# A nanobody against methyltransferase G

The binder, a nanobody, covers a patch of helix and strand on ribosomal RNA small subunit methyltransferase G from Clostridia. Structures and binding changes here are computational predictions, not measurements.

Target: MNFKEKIKNITENYGFNLNNSQIELFERYYEDLIETNKIHNLTTITEENDVIFKHFLDSILPVKLFKDNLKIIDIGCGAGFPSIPLKIINNTLNITAIDSVNKKIDFVSTEIKKLGISSGFDAIHTRIEDLAKNSTYREQFDYVISRALAKIRTNIEYSAPFLKQNGLIICYKGNNYLEELSESENALKGLNCKVIDIKEYYISEIDAKRYIIIIKKIGKTPNKYPRSGNKPRLSPL

Starting binder: QVQLQESGGGLVQPGGSLRLSCAASGSISGLIYMGWYRQPPGKQREWVATILRSGSLDYADSVKGRFAISRDNAKNTVYLQMNDLKPEDTAVYYCNAFLGIPMSWGQGTQVTVSS

Predicted starting complex, target first:
Amino acid sequence: MNFKEKIKNITENYGFNLNNSQIELFERYYEDLIETNKIHNLTTITEENDVIFKHFLDSILPVKLFKDNLKIIDIGCGAGFPSIPLKIINNTLNITAIDSVNKKIDFVSTEIKKLGISSGFDAIHTRIEDLAKNSTYREQFDYVISRALAKIRTNIEYSAPFLKQNGLIICYKGNNYLEELSESENALKGLNCKVIDIKEYYISEIDAKRYIIIIKKIGKTPNKYPRSGNKPRLSPL
Amino acid sequence: QVQLQESGGGLVQPGGSLRLSCAASGSISGLIYMGWYRQPPGKQREWVATILRSGSLDYADSVKGRFAISRDNAKNTVYLQMNDLKPEDTAVYYCNAFLGIPMSWGQGTQVTVSS
């Protein structure tokens, strides 16, 4: 079974009906990822089936949360997850993807042009703390999305400054989400955020539970956040 | 404001069973999950089981196959059926509830497993 047949069949089992154009984009993205990874170690996950399940499917599971034309920032995007798969599925999304690692942003910048999805998609080499203080980006987004960034308490401090009032933080999490939530009281209070839902997804082929934590900004983010000097990671709220 | 009241604790012999109850009262609109934690003597509180609003269940490895969490929405009550109890299950058991802002906790109910 070739890549196109695999991704089509796998995603159908999860309620997706990908068209041929979308399938082609996923195949090209896979090929470009693996080729560039030979040079720049973008990901440790390189086996074809693992990429389909752990990167592509994992990224798009919550796509029903993303209505058309949303303005989204992906903080810590890495090699483009979850933002490139989401854009392939819903090309109306307006995405800013950021990462502090230059080689990852170089890959994402080049890849979105190669795939023909660069309209409404920017990749920026920056620290989260720096961009969150820039008025062009602060409080401008409907959603902040992240995968494998940090524990929830730190993620809230990095994310809330980017959100419009009533905007959402969408955290991709694994089995430790309950422990992370138990540590997050001060961050939720201090950043004026409230968890409004938890969506669970099960990927049976790899026996993995995935959780999407949905956090709403319910009040103003104090100007002091995010704290500088890597404090959100080193001394979390 | 949500208030939680645990009940059903007690003394039981190894291999025995107990059923804990946690009744929620007050405003429970927006409830995301309820669950059980326990604090063994001289140890930190540890997670036992969770039931999400969706009905999805999860358990700590140490209790899988022996404990079952369930919910009665009409009574706003969560249960923990504890079977094949062992001395290491001895703890104060706490119910918790999460409505998206700081967690609410019950006062606890003692479970003692001894011969």
């Amino acid at each position: 079974m070739n890549f196109k047949e695999k991704i089509k069949n796998i995603t159908e089992n999860y309620g997706f009906n990908l068209n041929n154009s979308q399938i082609e984009l996923f195949e090209r993205y896979y090929e470009d990822l693996i080729e560039t990874n030979k040079i720049h170690n973008l990901t440790t996950i390189t086996e074809e089936n693992d990429v389909i399940f752990k990167h592509f499917l994992d990224s798009i599971l919550p796509v029903k949360l993303f209505k058309d034309n949303l303005k989204i920032i992906d903080i810590g995007c890495g090699a483009g997850f979850p933002s490139i798969p989401l854009k392939i599925i819903n090309n109306t999304l307006n995405i800013t993807a950021i990462d502090s690692v230059n080689k990852k942003i170089d890959f994402v910048s080049t890849e979105i042009k190669k795939l023909g999805i660069s309209s409404g998609f920017d990749a920026i080499h920056t620290r989260i703390e720096d961009l969150a203080k820039n008025s062009t980006y602060r409080e401008q987004f409907d959603y902040v999305i992240s995968r494998a960034l940090a524990k929830i308490r730190t993620n809230i401090e990095y994310s809330a400054p980017f959100l419009k009032q009533n905007g959402l933080i969408i955290c991709y999490k694994g089995n430790n989400y309950l422990e992370e939530l138990s540590e997050s009281e001060n961050a939720l209070k201090g950043l004026n955020c409230k968890v409004i839902d938890i969506k669970e997804y099960y990927i049976s082929e790899i026996d993995a539970k995935r959780y999407i934590i949905i956090i709403k900004k319910i009040g103003k983010t104090p100007n002091k956040y995010p704290r500088s000097g890597n404090k959100p990671r080193l001394s979390p709220l | 404001q949500v208030q939680l009241q645990e009940s059903g604790g007690g003394l039981v012999q190894p291999g025995g069973s107990l059923r804990l109850s946690c009744a929620a009262s007050g405003s429970i609109s927006g409830l995301i999950y309820m669950g059980w934690y326990r604090q063994p003597p001289g140890k930190q509180r540890e997670w036992v089981a969770t039931i999400l609003r969706s009905g999805s269940l999860d358990y700590a490895d140490s209790v899988k196959g022996r404990f079952a969490i369930s919910r009665d929405n009409a009574k706003n009550t969560v249960y923990l059926q504890m079977n094949d109890l062992k001395p290491e299950d001895t703890a104060v058991y706490y119910c918790n509830a999460f409505l998206g802002i700081p967690m609410s906790w019950g006062q606890g109910t003692q479970v003692t497993v001894s011969s």

Numbering runs sequentially along each chain, not by an antibody scheme; below, residues numbered 177 or higher are the target's and the rest are the binder's. Each mutant is built from and compared with the baseline, the best design so far.

## 1. Positions 50 and 99

Problem: In CDR2, Thr50 touches target Leu178; in CDR3, Leu99 grazes Lys194 and Val195. What follows from threonine 50 to aspartate plus leucine 99 to arginine?

Solution: The mutant underperforms badly in silico, with no reliable binding geometry. Charge beside the hydrophobic Leu178 may be costly, but either substitution could be responsible.

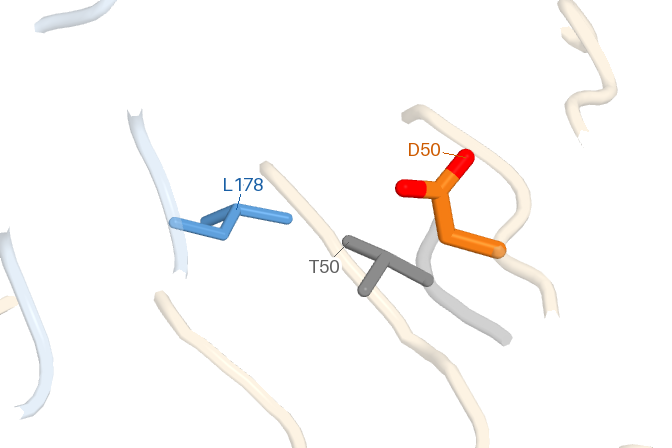
Threonine 50 to aspartate near Leu178, with the old side chain gray, the new orange and target residues blue. In every panel, a dashed line is a polar contact in that particular model; the text goes by what most predictions agree on, which may be fewer bonds.

## 2. Positions 32 and 100

Problem: CDR1's Ile32 rests against target Val195, Ile196 and Ile198, while CDR3's Gly100 hydrogen-bonds to Val195, backbone to backbone. How does isoleucine 32 to asparagine with glycine 100 to aspartate fare?

Solution: Predicted affinity decreases sharply, and the binder's placement becomes uncertain. Both substitutions bring polar groups toward a greasy strand, a plausible mismatch.

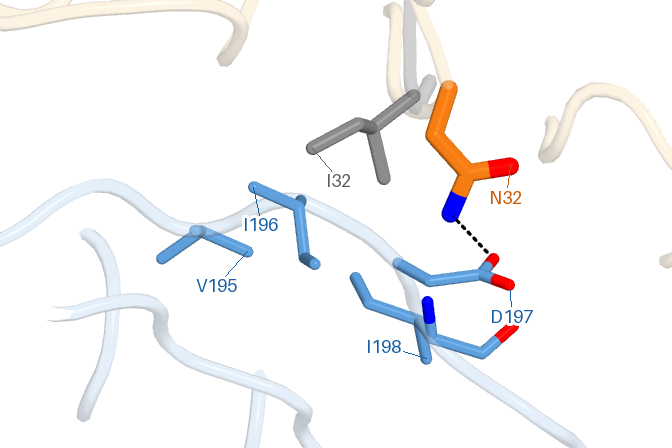
Isoleucine 32 to asparagine beside Val195, Ile196 and Ile198.

## 3. Positions 98 and 99

Problem: CDR3's Phe98 bridges target Leu181 and Val195, beside the lightly engaged Leu99. What about phenylalanine 98 to leucine and leucine 99 to isoleucine?

Solution: The pair greatly underperforms in silico. Leu98 keeps Val195 but misses Leu181, and Gly100 loses its hydrogen bond. These losses apparently outweigh new contacts from Ile32 to Asp197 and Asp58 to Tyr211.

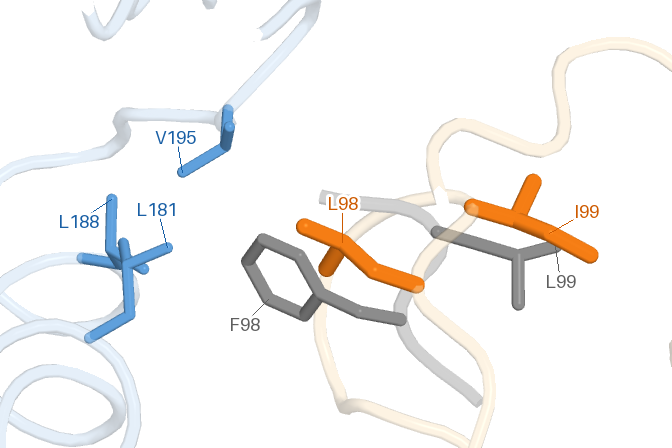
Phenylalanine 98 to leucine and leucine 99 to isoleucine, with Leu181, Leu188 and Val195.

## 4. Positions 98 and 100

Problem: Phe98 and Gly100 both meet target Val195. What happens with phenylalanine 98 to valine and glycine 100 to alanine?

Solution: Predicted affinity decreases steeply, leaving no trustworthy complex. Valine may leave a cavity, alanine may crowd the strand, or both.

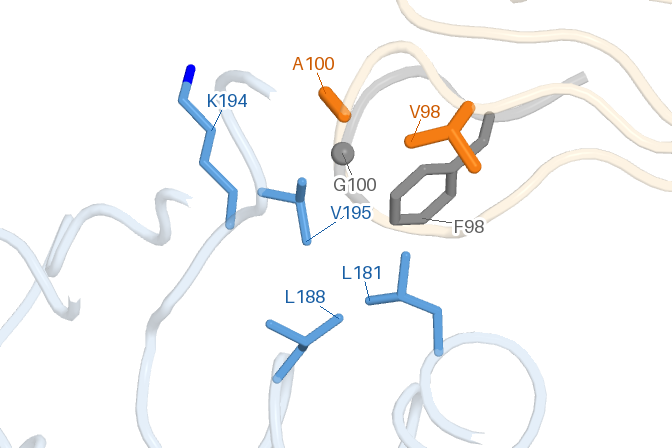
Phenylalanine 98 to valine and glycine 100 to alanine, near Leu181 and Val195.

## 5. Position 100

Problem: Gly100 pairs with target Val195's backbone. What does glycine 100 to phenylalanine do alone?

Solution: It causes a large decrease in predicted affinity, and no dependable arrangement emerges. As with the aspartate and alanine mutants, this suggests that close backbone pairing leaves little room for a side chain.

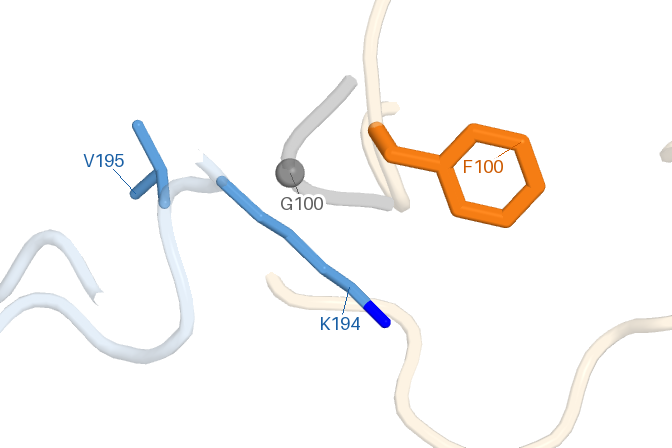
Glycine 100 to phenylalanine beside Lys194 and Val195.

## 6. Positions 98 and 101

Problem: Phe98 spans target Leu181 and Val195; CDR3's Ile101 leans on Lys194. How does phenylalanine 98 to isoleucine with isoleucine 101 to tyrosine compare?

Solution: It underperforms by a wide margin in silico. Ile98 misses Leu181, Tyr101 shifts to Lys189, and the Tyr33–Ile198 and Leu57–Lys209 contacts disappear, though Ile32 gains Asp197. Smaller residues at 98 may be unable to span helix and strand, but none is tested alone.

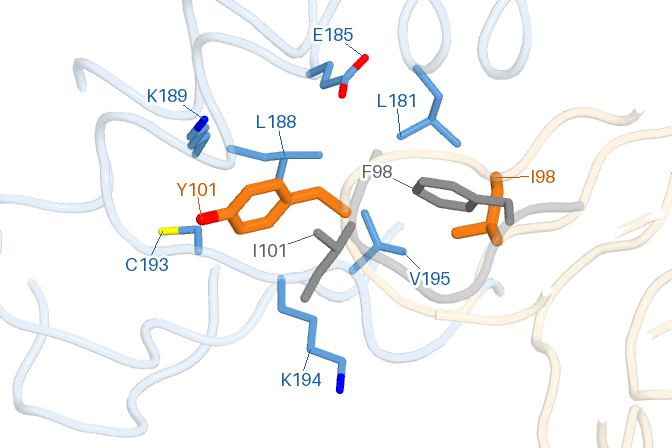
Phenylalanine 98 to isoleucine and isoleucine 101 to tyrosine, with Leu181, Lys189, Lys194 and Val195.

## 7. Positions 58 and 103

Problem: CDR2's Asp58 skims target Lys209 and Tyr211; CDR3's Met103 lies on Leu181 and Ser182. What comes of aspartate 58 to glutamate and methionine 103 to phenylalanine?

Solution: The mutant outperforms in silico and becomes the baseline. Glu58 touches Leu178 and hydrogen-bonds to Tyr211, while Phe103 covers Ser182 and Glu185. Leu52 gains Tyr177, Ser54 bonds to Glu200 and Phe98 reaches Leu188, although Tyr33–Ile198 and Leu57–Lys209 are lost. Glutamate's reach, the ring's breadth or both may help.

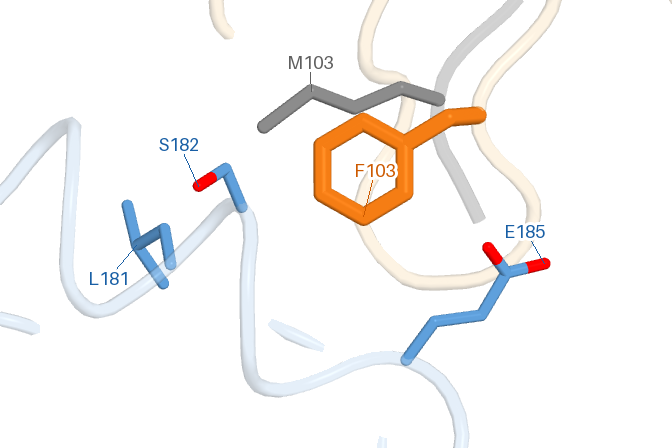
Methionine 103 to phenylalanine against Leu181, Ser182 and Glu185.

## 8. Position 52

Problem: CDR2's Leu52 sits against target Tyr177 and Glu200. What is the effect of leucine 52 to lysine?

Solution: Predicted affinity decreases greatly, and the model cannot place the binder with confidence. Despite the nearby acid, leucine's nonpolar shape seems to matter more than a possible salt bridge.

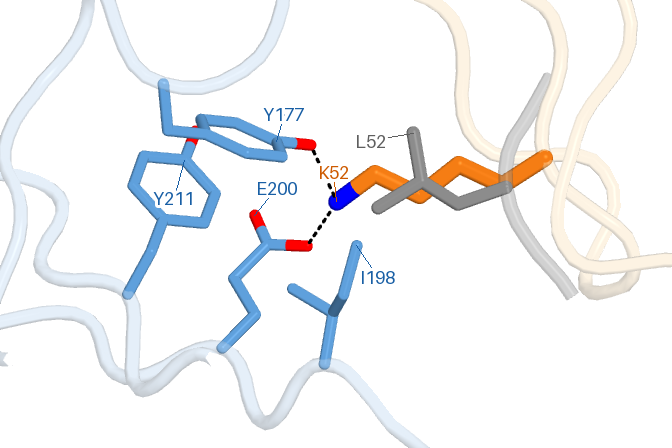
Leucine 52 to lysine near Tyr177 and Glu200.

## 9. Position 52

Problem: With Leu52 against target Tyr177 and Glu200, how does leucine 52 to isoleucine perform?

Solution: It markedly underperforms in silico. Ile52 only brushes both residues, and Ile101 loses Leu188 while Pro102 gains Glu185. Branching nearer the backbone probably spoils the fit, so hydrophobicity alone seems insufficient.

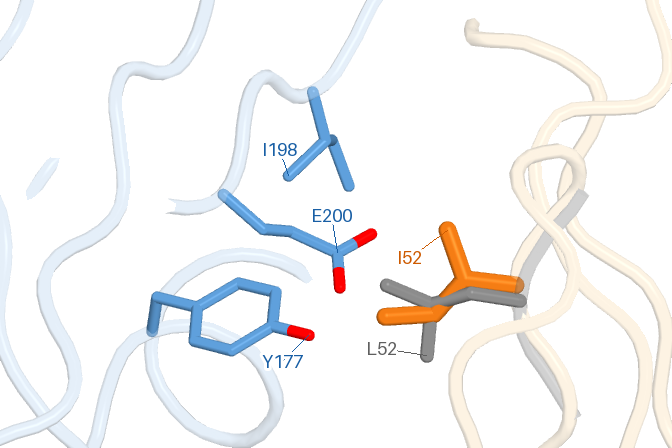
Leucine 52 to isoleucine near Tyr177 and Glu200.

## 10. Position 32

Problem: Ile32 now contacts target Ile196 and Ile198. What does isoleucine 32 to methionine bring?

Solution: A large decrease in predicted affinity follows, without a credible bound structure. Methionine and the earlier asparagine both lack isoleucine's compact, branched hydrocarbon shape, which this strand may prefer.

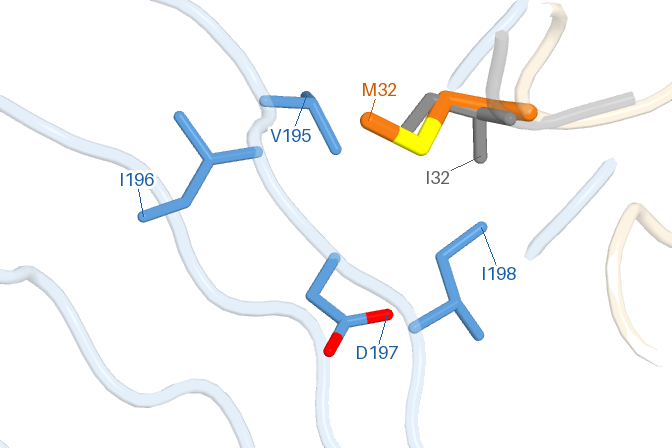
Isoleucine 32 to methionine beside Val195, Ile196 and Ile198.

## 11. Positions 53 and 99

Problem: CDR2's Arg53 forms a salt bridge with target Asp197 and hydrogen-bonds to Ile196's backbone; Leu99 remains peripheral. What about arginine 53 to asparagine with leucine 99 to isoleucine?

Solution: The mutant underperforms in silico. Asn53 holds no lasting contact and Leu52 loses Tyr177, although Tyr37 gains Ser182 and Phe103 gains Leu181. Losing arginine's charge and reach is a likely cause, but Ile99 may contribute.

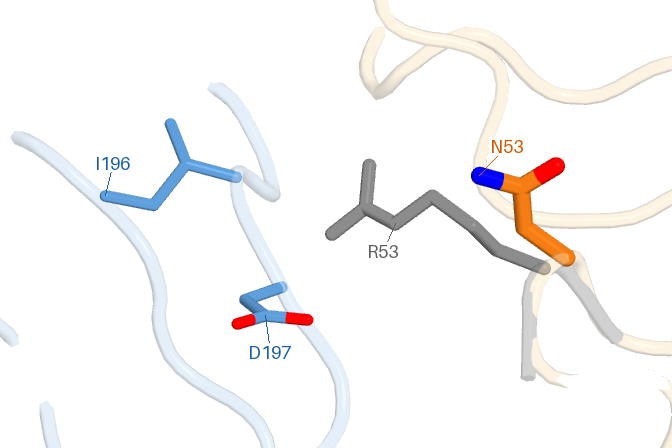
Arginine 53 to asparagine near Ile196 and Asp197.

## 12. Position 101

Problem: Ile101 now touches target Leu188 and Lys189. How does isoleucine 101 to valine fare?

Solution: Predicted affinity increases, and this mutant becomes the baseline. Val101 keeps both contacts and adds Lys194, while Glu58 bonds to Tyr177 and Phe103 meets Leu181. A smaller nonpolar side chain may let the loop settle closer.

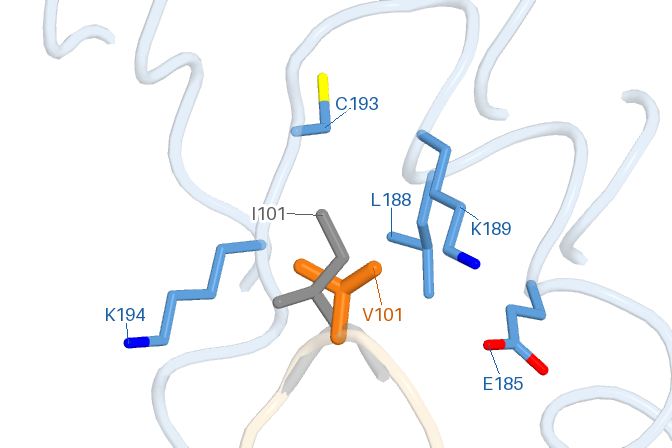
Isoleucine 101 to valine among Leu188, Lys189 and Lys194.

## 13. Positions 99 and 102

Problem: Leu99 grazes target Lys194 and Val195; CDR3's Pro102 rests on Glu185. What follows from leucine 99 to aspartate and proline 102 to glycine?

Solution: The pair outperforms in silico and is carried forward. Both new residues make only glancing contact, and Val101 loses Leu188, so contacts do not explain the gain. Loop flexibility or attraction to nearby lysines might contribute.

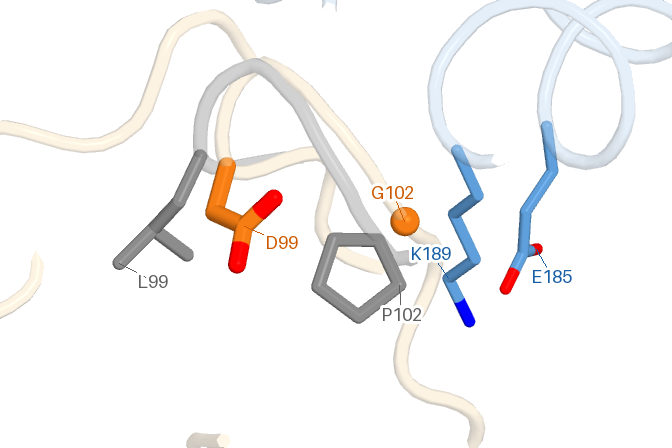
Leucine 99 to aspartate and proline 102 to glycine, with Glu185 and Lys189.

## 14. Positions 52 and 101

Problem: Leu52 contacts target Glu200, and Val101 touches Lys189 and Lys194. What results from leucine 52 to asparagine plus valine 101 to aspartate?

Solution: Predicted affinity decreases. Asn52 disengages, and Asp101 keeps only Lys194. Ser54 and Phe103 lose hydrogen bonds to Glu200 and Glu185, while Glu58 leaves Leu178 and sits near the like-charged Glu200. Lost nonpolar packing at either position could explain this.

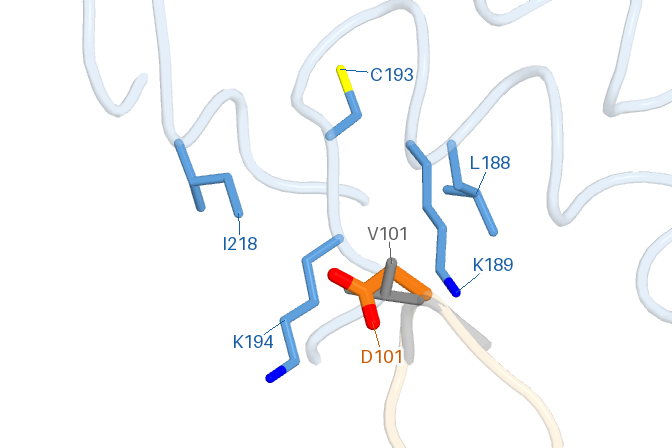
Valine 101 to aspartate near Lys189 and Lys194.

## What the target favors

Mutant 13 is the best overall and far outperforms the start in silico. It carries the substitutions Glu58, Asp99, Val101, Gly102 and Phe103.

Final binder: QVQLQESGGGLVQPGGSLRLSCAASGSISGLIYMGWYRQPPGKQREWVATILRSGSLEYADSVKGRFAISRDNAKNTVYLQMNDLKPEDTAVYYCNAFDGVGFSWGQGTQVTVSS

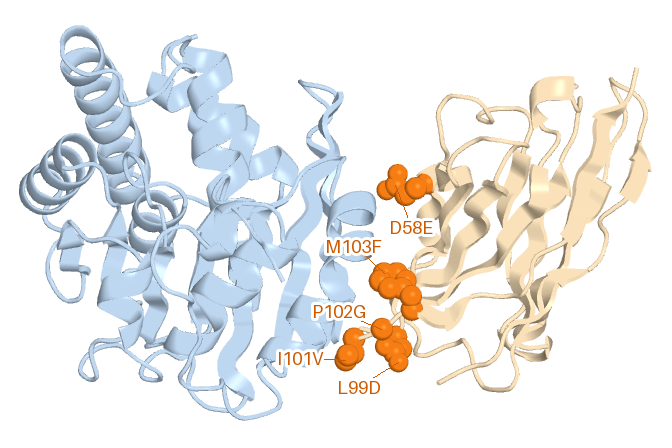
The final complex, target pale blue and binder pale orange, with changed side chains as orange spheres.

Along the target's strand, the predictions favor binder Ile32 against Val195, Ile196 and Ile198, Gly100 for backbone pairing, and a long, positive Arg53 opposite Asp197. On the helix, Tyr33, Trp47 and Thr50 cover Leu178, while aromatic Phe98 and Phe103 flank Leu181. Small, nonpolar Val101 suits Lys189 and Lys194. Leu52 fits against Glu200, which accepts hydrogen bonds from Ser54 and Ser56, and Glu58 reaches Tyr177 and Tyr211.

The predictions argue against replacing Ile32, Leu52 or Gly100, even conservatively. Shrinking Phe98, removing Arg53's charge and placing aspartate at 50 or 101 also look unfavorable, though that evidence comes only from paired substitutions.